Point mutations in a nanobody directed against a cyanobacterial PepSY domain-containing protein

Target, a PepSY domain-containing protein from Cyanophyceae: MESSVKNLPKIDVRAAVGLAQKYFNNLQDMIDSSIQSLRLEEVELSEDKQFWLITLGFDCVNSNNPLQEVPQYDREYKIFKINAETGEVESMKIREF

Starting nanobody, numbered sequentially along the chain: QVQLQESGGGLVQAGGSLRLSCAASGRTSSIFLMGWFRQAPGKEREFVAAVIVRTGTTYNADSVKGRFTISRDNAKNTVSLQMNSLKPEDTAVYYCAALPAELGGGPLYVYWGQGTQVTVSS

The two are predicted to dock like this:
């Protein structure tokens, strides 16, 4: 019964994005960090169609000198691997381009 | 901010076809993804199809695979859903949806149209 056409999993694309955002925001509440400009950057379904791969981008205060008075911002990216059947976030990793 | 207007719904016999359209207006440059959801009476709203605006990549629900095709029109602020081989179980209100790229700290915000009725008679 296998098809060459892409099959969608039980967790649809909207739900996957919501799960990634919720996971990220919950971690930010636990971590004393300043972020802004959170954006949805990429959405992919894995080749085996078992995972959504969601990339979020954001600006983060990053200072190599603690005496620096003007904050510096770097753009960071995280990729979330989300089980497309259960909605569990299985990993959140740094993504580099 | 973004307004969505569906069109193309109606009554059709089983095996027939319909084409839905959704026009976006307002801050359309912020849209990451557009798509269609549907809701039959007494059921939860379910995903039908989506297209990623920048890349054109599409995703279809299993229930409509091979029968429905989502596409973006030349105006790029309009998406269409070609629905072929319609079945009575496709009867629902079809909602256009848009997902912005900018995310906040609160719940995920999705822009919705008002919906258009599709009724498939046997």
């Amino acid at each position: 019964m296998e098809s060459s056409v892409k099959n969608l999993p039980k967790i649809d694309v909207r739900a996957a994005v919501g799960l990634a955002q919720k996971y990220f925001n919950n971690l930010q509440d636990m971590i004393d960090s300043s972020i802004q400009s959170l954006r949805l950057e990429e959405v992919e379904l894995s080749e085996d169609k078992q995972f959504w791969l969601i990339t979020l981008g954001f600006d983060c205060v990053n200072s190599n000198n603690p005496l620096q008075e003007v904050p510096q911002y770097d753009r960071e990216y995280k990729i979330f691997k989300i089980n497309a059947e259960t909605g569990e976030v299985e990993s959140m990793k740094i993504r580099e381009f | 901010q973004v307004q969505l207007q569906e069109s193309g719904g109606g009554l059709v016999q089983a095996g027939g076809s319909l084409r839905l359209s959704c026009a976006a207006s307002g801050r359309t440059s912020s849209i990451f993804l557009m798509g269609w959801f549907r809701q039959a009476p007494g059921k939860e709203r379910e995903f039908v199809a989506a297209v990623i605006v920048r890349t054109g990549t599409t995703y279809n629900a299993d229930s409509v695979k091979g029968r429905f095709t989502i596409s973006r029109d030349n105006a790029k602020n309009t998406v269409s859903l070609q629905m072929n081989s319609l079945k009575p179980e496709d009867t629902a209100v079809y909602y256009c949806a848009a997902l912005p790229a900018e995310l906040g700290g609160g719940p995920l915000y999705v822009y919705w149209g008002q919906g258009t009725q599709v009724t498939v008679s046997s």

All structures and effects on binding described here were computed, not measured.

Trial 1. With phenylalanine in place of Leu103 in CDR3, the nanobody's predicted affinity decreased sharply from that of the starting design. Leucine had packed against target Gln21, Leu38 and Leu40 and shared a main-chain hydrogen bond with Leu38. Phenylalanine kept these contacts and also reached target Val17, Arg39 and Leu56, but the backbone of binder Gly104 lost its hydrogen bond to target Gln21. The larger ring may have gained its extra packing by disturbing the loop.

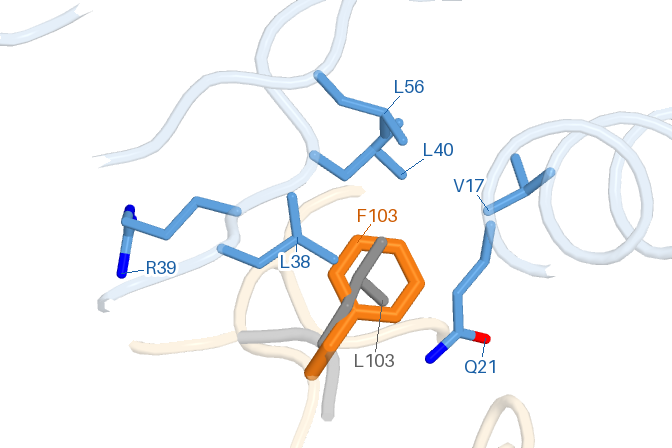
Phenylalanine (orange) in place of Leu103 (gray), with target Val17, Gln21, Leu38, Arg39, Leu40 and Leu56 in blue. Dashes in these pictures mark polar contacts in a single prediction; some don't hold up in repeat predictions, and the text doesn't count them.

Trial 2. With isoleucine in place of Phe32 in CDR1, modelled binding was much worse than for the starting design, which remained the current lead. The phenylalanine had lain along a target strand, against Leu40, Glu41, Glu42 and Val43. The variant could not be placed reliably on the target, so its contacts were unknown. A shorter, branched side chain probably could not cover the strand as the flat ring had.

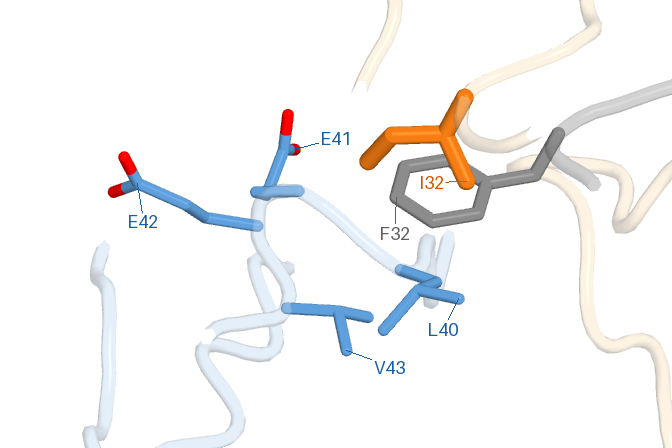
Isoleucine in place of Phe32, with target Leu40, Glu41, Glu42 and Val43.

Trial 3. Carrying glutamate in place of Tyr59 in CDR2, the nanobody was predicted to bind much like the current lead. Tyrosine had rested against target Leu45 and Trp52, whereas glutamate touched only Leu45. The aromatic contact with Trp52 therefore seemed to contribute little. The mutation was not carried forward.

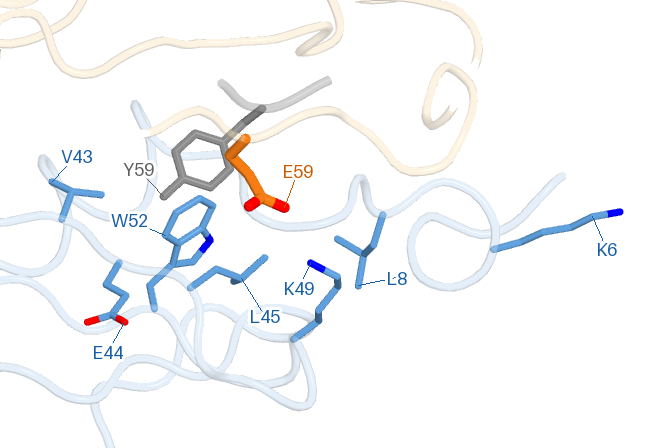
Glutamate in place of Tyr59, with nearby target residues including Val43, Glu44, Leu45 and Trp52.

Trial 4. According to the model, valine in place of Phe32 likely diminished binding by a wide margin. As with isoleucine, no dependable bound arrangement emerged to replace the ring's packing on target Leu40 through Val43. Both substitutes were hydrophobic, which suggested that hydrophobicity alone was insufficient and that reach or shape mattered.

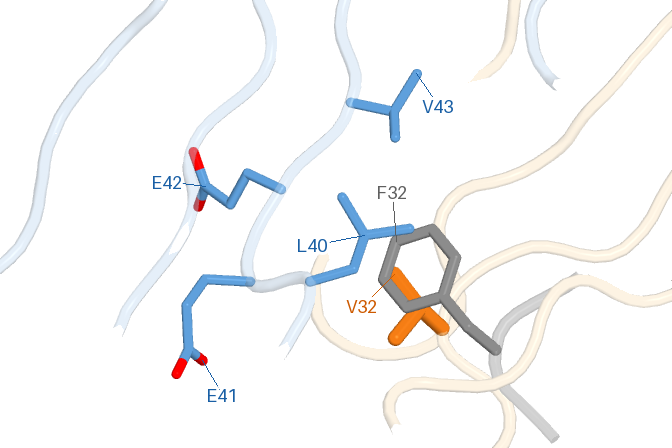
Valine in place of Phe32, with the target strand from Leu40 to Val43.

Trial 5. For proline in place of Leu103, the prediction was far looser binding than that of the current lead. The model found no convincing placement for this variant. Proline lacks both a backbone amide hydrogen and leucine's reach, so it may have compromised the main-chain pairing with target Leu38 as well as the packing on Gln21, Leu38 and Leu40. Its ring could also have constrained CDR3 unfavorably.

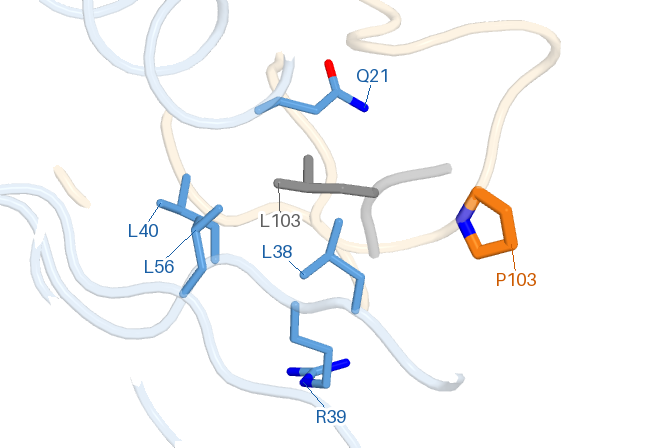
Proline in place of Leu103, overlaid on the earlier design's pose, with target Gln21, Leu38, Arg39, Leu40 and Leu56.

Trial 6. Relative to the current lead, asparagine in place of Gly105 in CDR3 made the predicted interaction stronger. Both residues hydrogen-bonded through their backbone to Asn25, in a helical part of the target, so the contacts did not explain the gain. Asparagine can adopt some of the backbone conformations typical of glycine while being less flexible, and it may have steadied the loop. This variant became the current lead, and subsequent trials included Asn105.

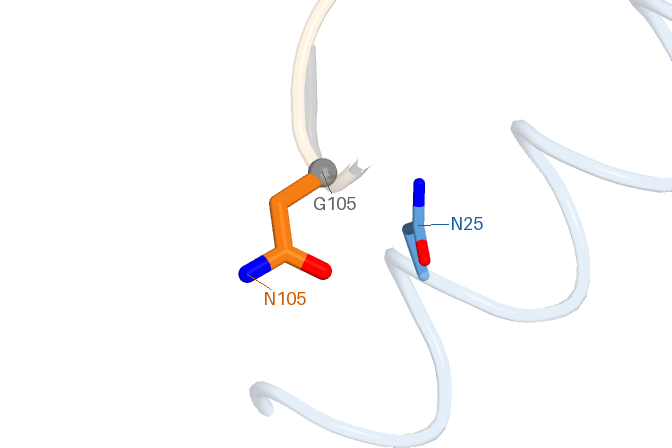
Asparagine in place of Gly105, with target Asn25.

Trial 7. With glutamine in place of Pro107 in CDR3, predicted affinity was maintained. Proline had only grazed target Gln21, and glutamine did the same. The position appeared peripheral, and the loop apparently did not depend on proline's rigidity there. Pro107 was retained.

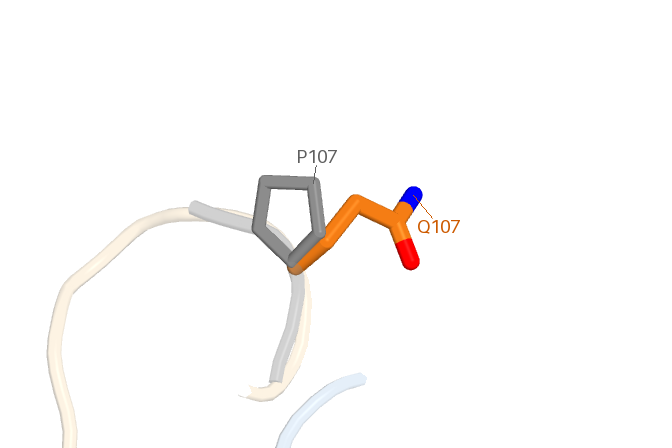
Glutamine in place of Pro107, with no target residue near enough to be drawn.

Trial 8. With phenylalanine in place of Leu103, now alongside Asn105, computed binding was worse than for the current lead. The ring again extended leucine's contacts to target Val17, Arg39 and Leu56, but this time the main-chain hydrogen bond with Leu38 was lost. So were the backbone hydrogen bonds from binder Gly104 to target Gln21 and Asn25, and from binder Asn105 to Asn25. As in trial 1, broader packing apparently did not compensate for a disrupted set of loop hydrogen bonds.

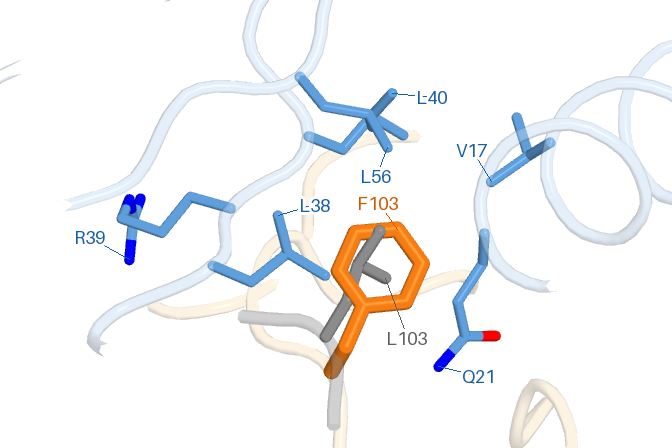
Phenylalanine in place of Leu103, with target Val17, Gln21, Leu38, Arg39, Leu40 and Leu56.

Trial 9. Carrying arginine in place of Phe32, the nanobody was expected to bind worse than the current lead. Arginine formed a salt bridge with target Glu41, packed on Leu40 and hydrogen-bonded to its backbone. However, it gave up the ring's packing on Glu41, Glu42 and Val43 and brought a positive charge close to target Arg39. Elsewhere, binder Tyr59 gained a hydrogen bond to the backbone of target Leu45, while binder Asp62 and Leu103 came against target Leu8 and Arg39, respectively. These additions apparently did not make up for the lost coverage of the strand and the possible repulsion.

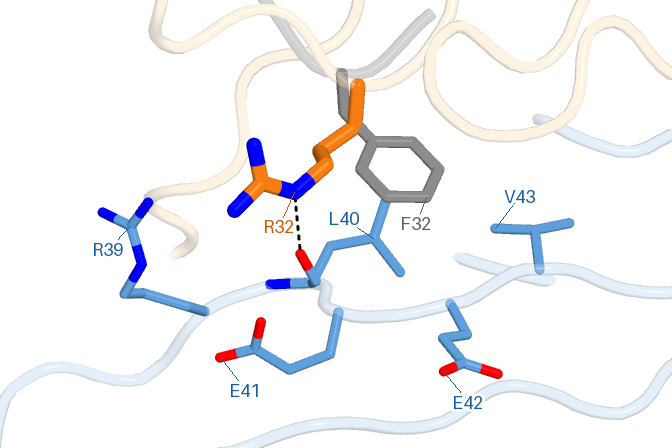
Arginine in place of Phe32, with target Arg39, Leu40, Glu41, Glu42 and Val43.

Trial 10. The model indicated that valine in place of Leu33 in CDR1 likely had no appreciable effect on binding. Either side chain packed against Val13 on the target's helical surface. Binder Tyr59 gained a hydrogen bond to the backbone of target Leu45, and binder Leu103 lost its packing on target Leu40. A smaller aliphatic residue seemed adequate at position 33 but offered no advantage, and Leu33 was kept.

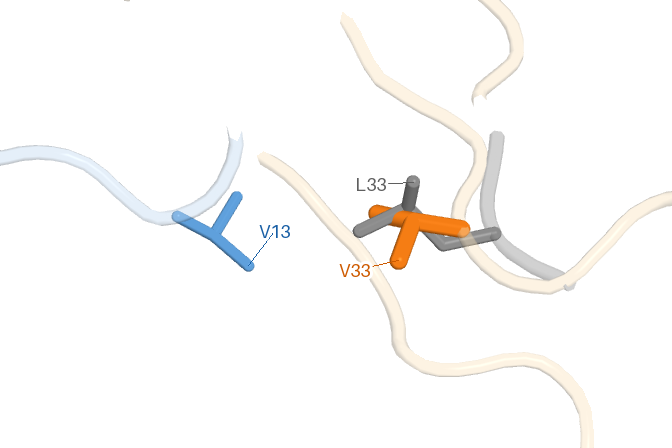
Valine in place of Leu33, with target Val13.

Trial 11. For tryptophan in place of Leu33, the prediction was much looser binding than that of the current lead. The variant's position on the target was too uncertain for contacts to be assigned. Since leucine and valine had both fitted against target Val13, the indole ring was plausibly too bulky for that space.

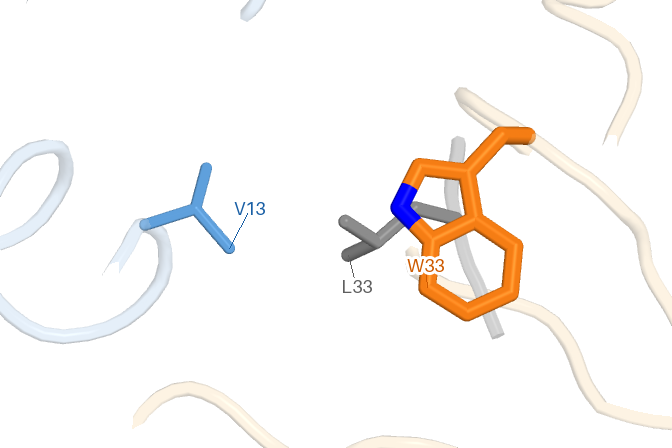
Tryptophan in place of Leu33, with target Val13.

Trial 12. Relative to the current lead, arginine in place of Glu102 in CDR3 made the modelled interaction far weaker. Glutamate had only brushed target Leu38 and Arg39 in the current lead, although it had formed a salt bridge with Arg39 in the starting design. No reliable complex was obtained for the variant. Reversing the charge beside Arg39 may have introduced repulsion, so even a residue making light contact could be costly to replace.

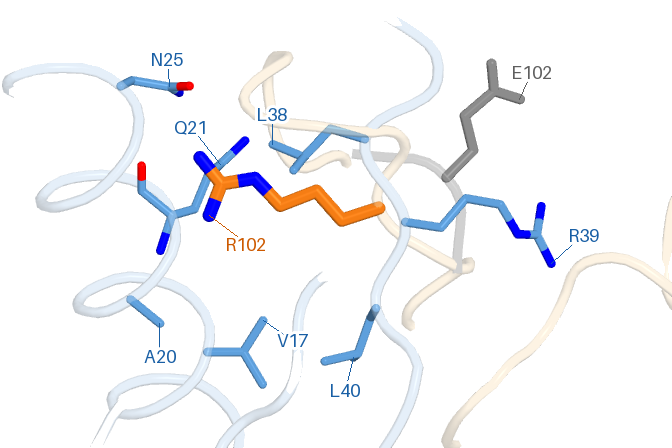
Arginine in place of Glu102, overlaid on the earlier design's pose, with nearby target residues including Gln21, Leu38, Arg39 and Leu40.

Trial 13. With asparagine in place of Leu99 in CDR3, predicted affinity decreased greatly. Leucine had packed against target Val17, whereas the variant did not settle into a well-defined binding position. A shorter, polar amide would suit this nonpolar surface poorly, and the leucine may also have helped to support CDR3.

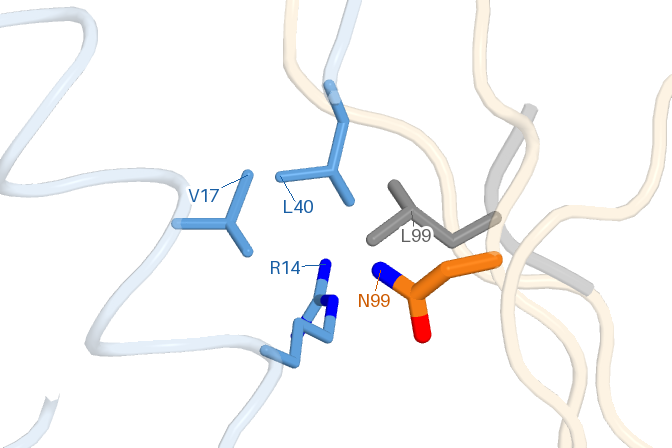
Asparagine in place of Leu99, with target Arg14, Val17 and Leu40.

Trial 14. With aspartate in place of Val110 in CDR3, predicted binding was better than for the current lead. Valine had simply packed against Arg14 on the target's helical surface. Aspartate preserved that contact and added a salt bridge to the same residue. Framework Phe37 also gained packing on target Asp12, and binder Leu103 on target Val17. Pairing the arginine with an opposite charge, without giving up packing, was the most likely source of the gain. This variant, containing Asn105 and Asp110, became the current lead.

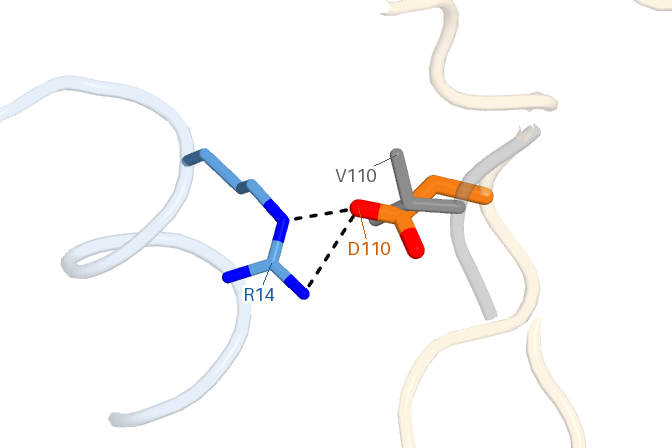
Aspartate in place of Val110, with target Arg14.

Trial 15. Carrying glutamate in place of Leu103, the nanobody was predicted to bind far worse than the current lead. Leucine had nestled among target Val17, Leu38, Arg39 and Leu40, pairing its backbone with Leu38. Glutamate held no persistent contact with the target, and the nanobody shifted position. Binder Gly104 and Gly106 lost their backbone hydrogen bonds to target Gln21, and framework Phe37 left target Asp12. Despite the nearby Arg39, this largely hydrophobic site seemed unable to accommodate a carboxylate.

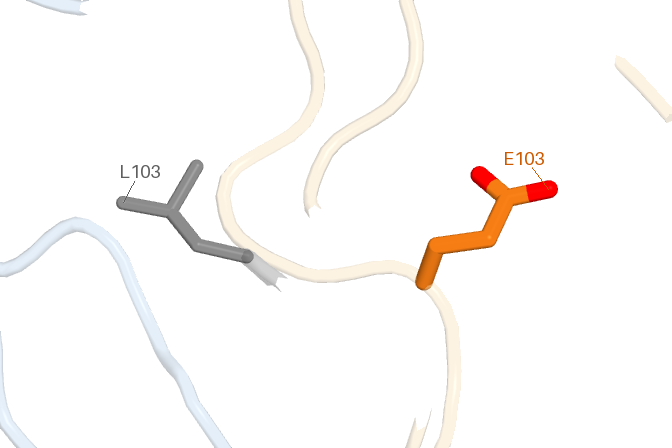
Glutamate in place of Leu103, with the previous binder overlaid on the new pose and no target residue near enough to be drawn.

Trial 16. According to the model, glutamine in place of Pro107, now in the presence of Asp110, likely left binding unchanged. Each side chain again made only glancing contact with target Gln21, consistent with a minor role for this position. The mutation was not adopted.

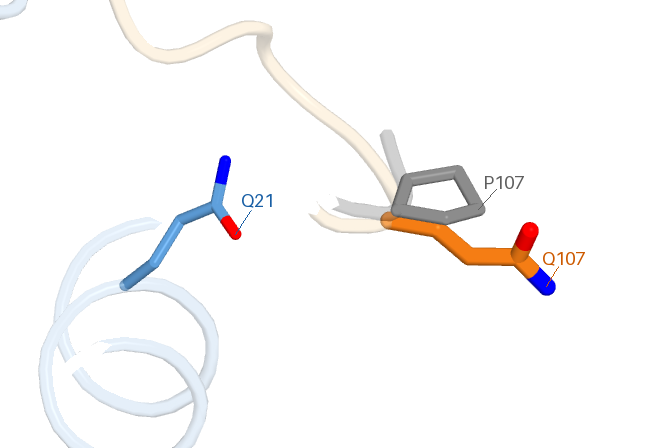
Glutamine in place of Pro107, with target Gln21.

Trial 17. For tryptophan in place of Leu33, also in the presence of Asp110, the prediction was looser binding than that of the current lead. This time contacts could be assigned, and the indole lay against target Arg14 instead of Val13. Binder Ile52 lost its packing on target Val43, and binder Leu103 its packing on target Val17. The large ring appeared to loosen other parts of the interface, in keeping with limited room at position 33.

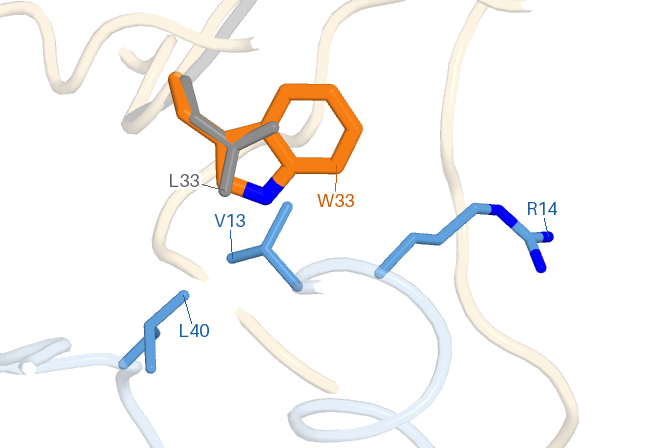
Tryptophan in place of Leu33, with target Val13, Arg14 and Leu40.

The best design overall was that of trial 14, with asparagine in place of Gly105 and aspartate in place of Val110. It was predicted to bind better than the starting nanobody, and its interface was modelled with confidence.

Final nanobody: QVQLQESGGGLVQAGGSLRLSCAASGRTSSIFLMGWFRQAPGKEREFVAAVIVRTGTTYNADSVKGRFTISRDNAKNTVSLQMNSLKPEDTAVYYCAALPAELGNGPLYDYWGQGTQVTVSS

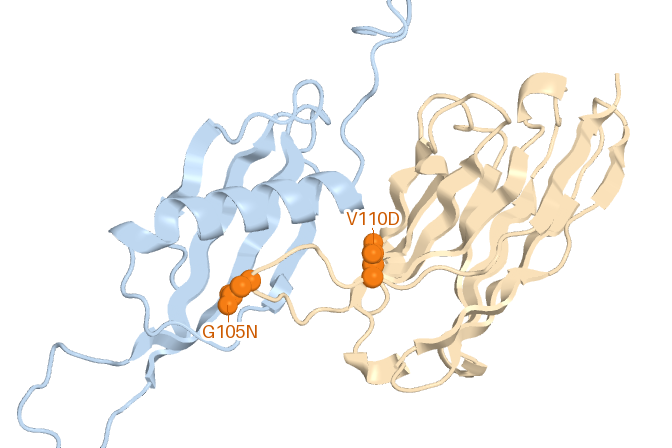
The whole final complex, with the target in pale blue, the nanobody in pale orange and the side chains that differ from the start as orange spheres.

Taken together, the predictions favored a binder that covered the target's helical surface and strand residues with closely fitting hydrophobic side chains. Leucine was preferred at binder position 103, where it packed on target Val17, Leu38, Arg39 and Leu40 and was compatible with backbone hydrogen bonds from CDR3 to Leu38, Leu40, Gln21 and Asn25. The aromatic ring of binder Phe32 was preferred along target Leu40 to Val43, as were binder Leu99 against target Val17 and a modest aliphatic residue, leucine or valine, at position 33 against target Val13. The target's arginines favored acidic partners, with binder Asp110 facing Arg14 and binder Glu102 facing Arg39. Asparagine was favored over glycine at binder position 105, while positions 59 and 107 tolerated the substitutions tried.

The predictions argued against an aromatic ring, proline or negative charge at binder position 103, short branched residues at 32, tryptophan at 33, a polar amide at 99, and arginine near target Arg39 at either 32 or 102. Additional contacts were not favored when they came at the expense of existing packing or the backbone hydrogen bonds of CDR3.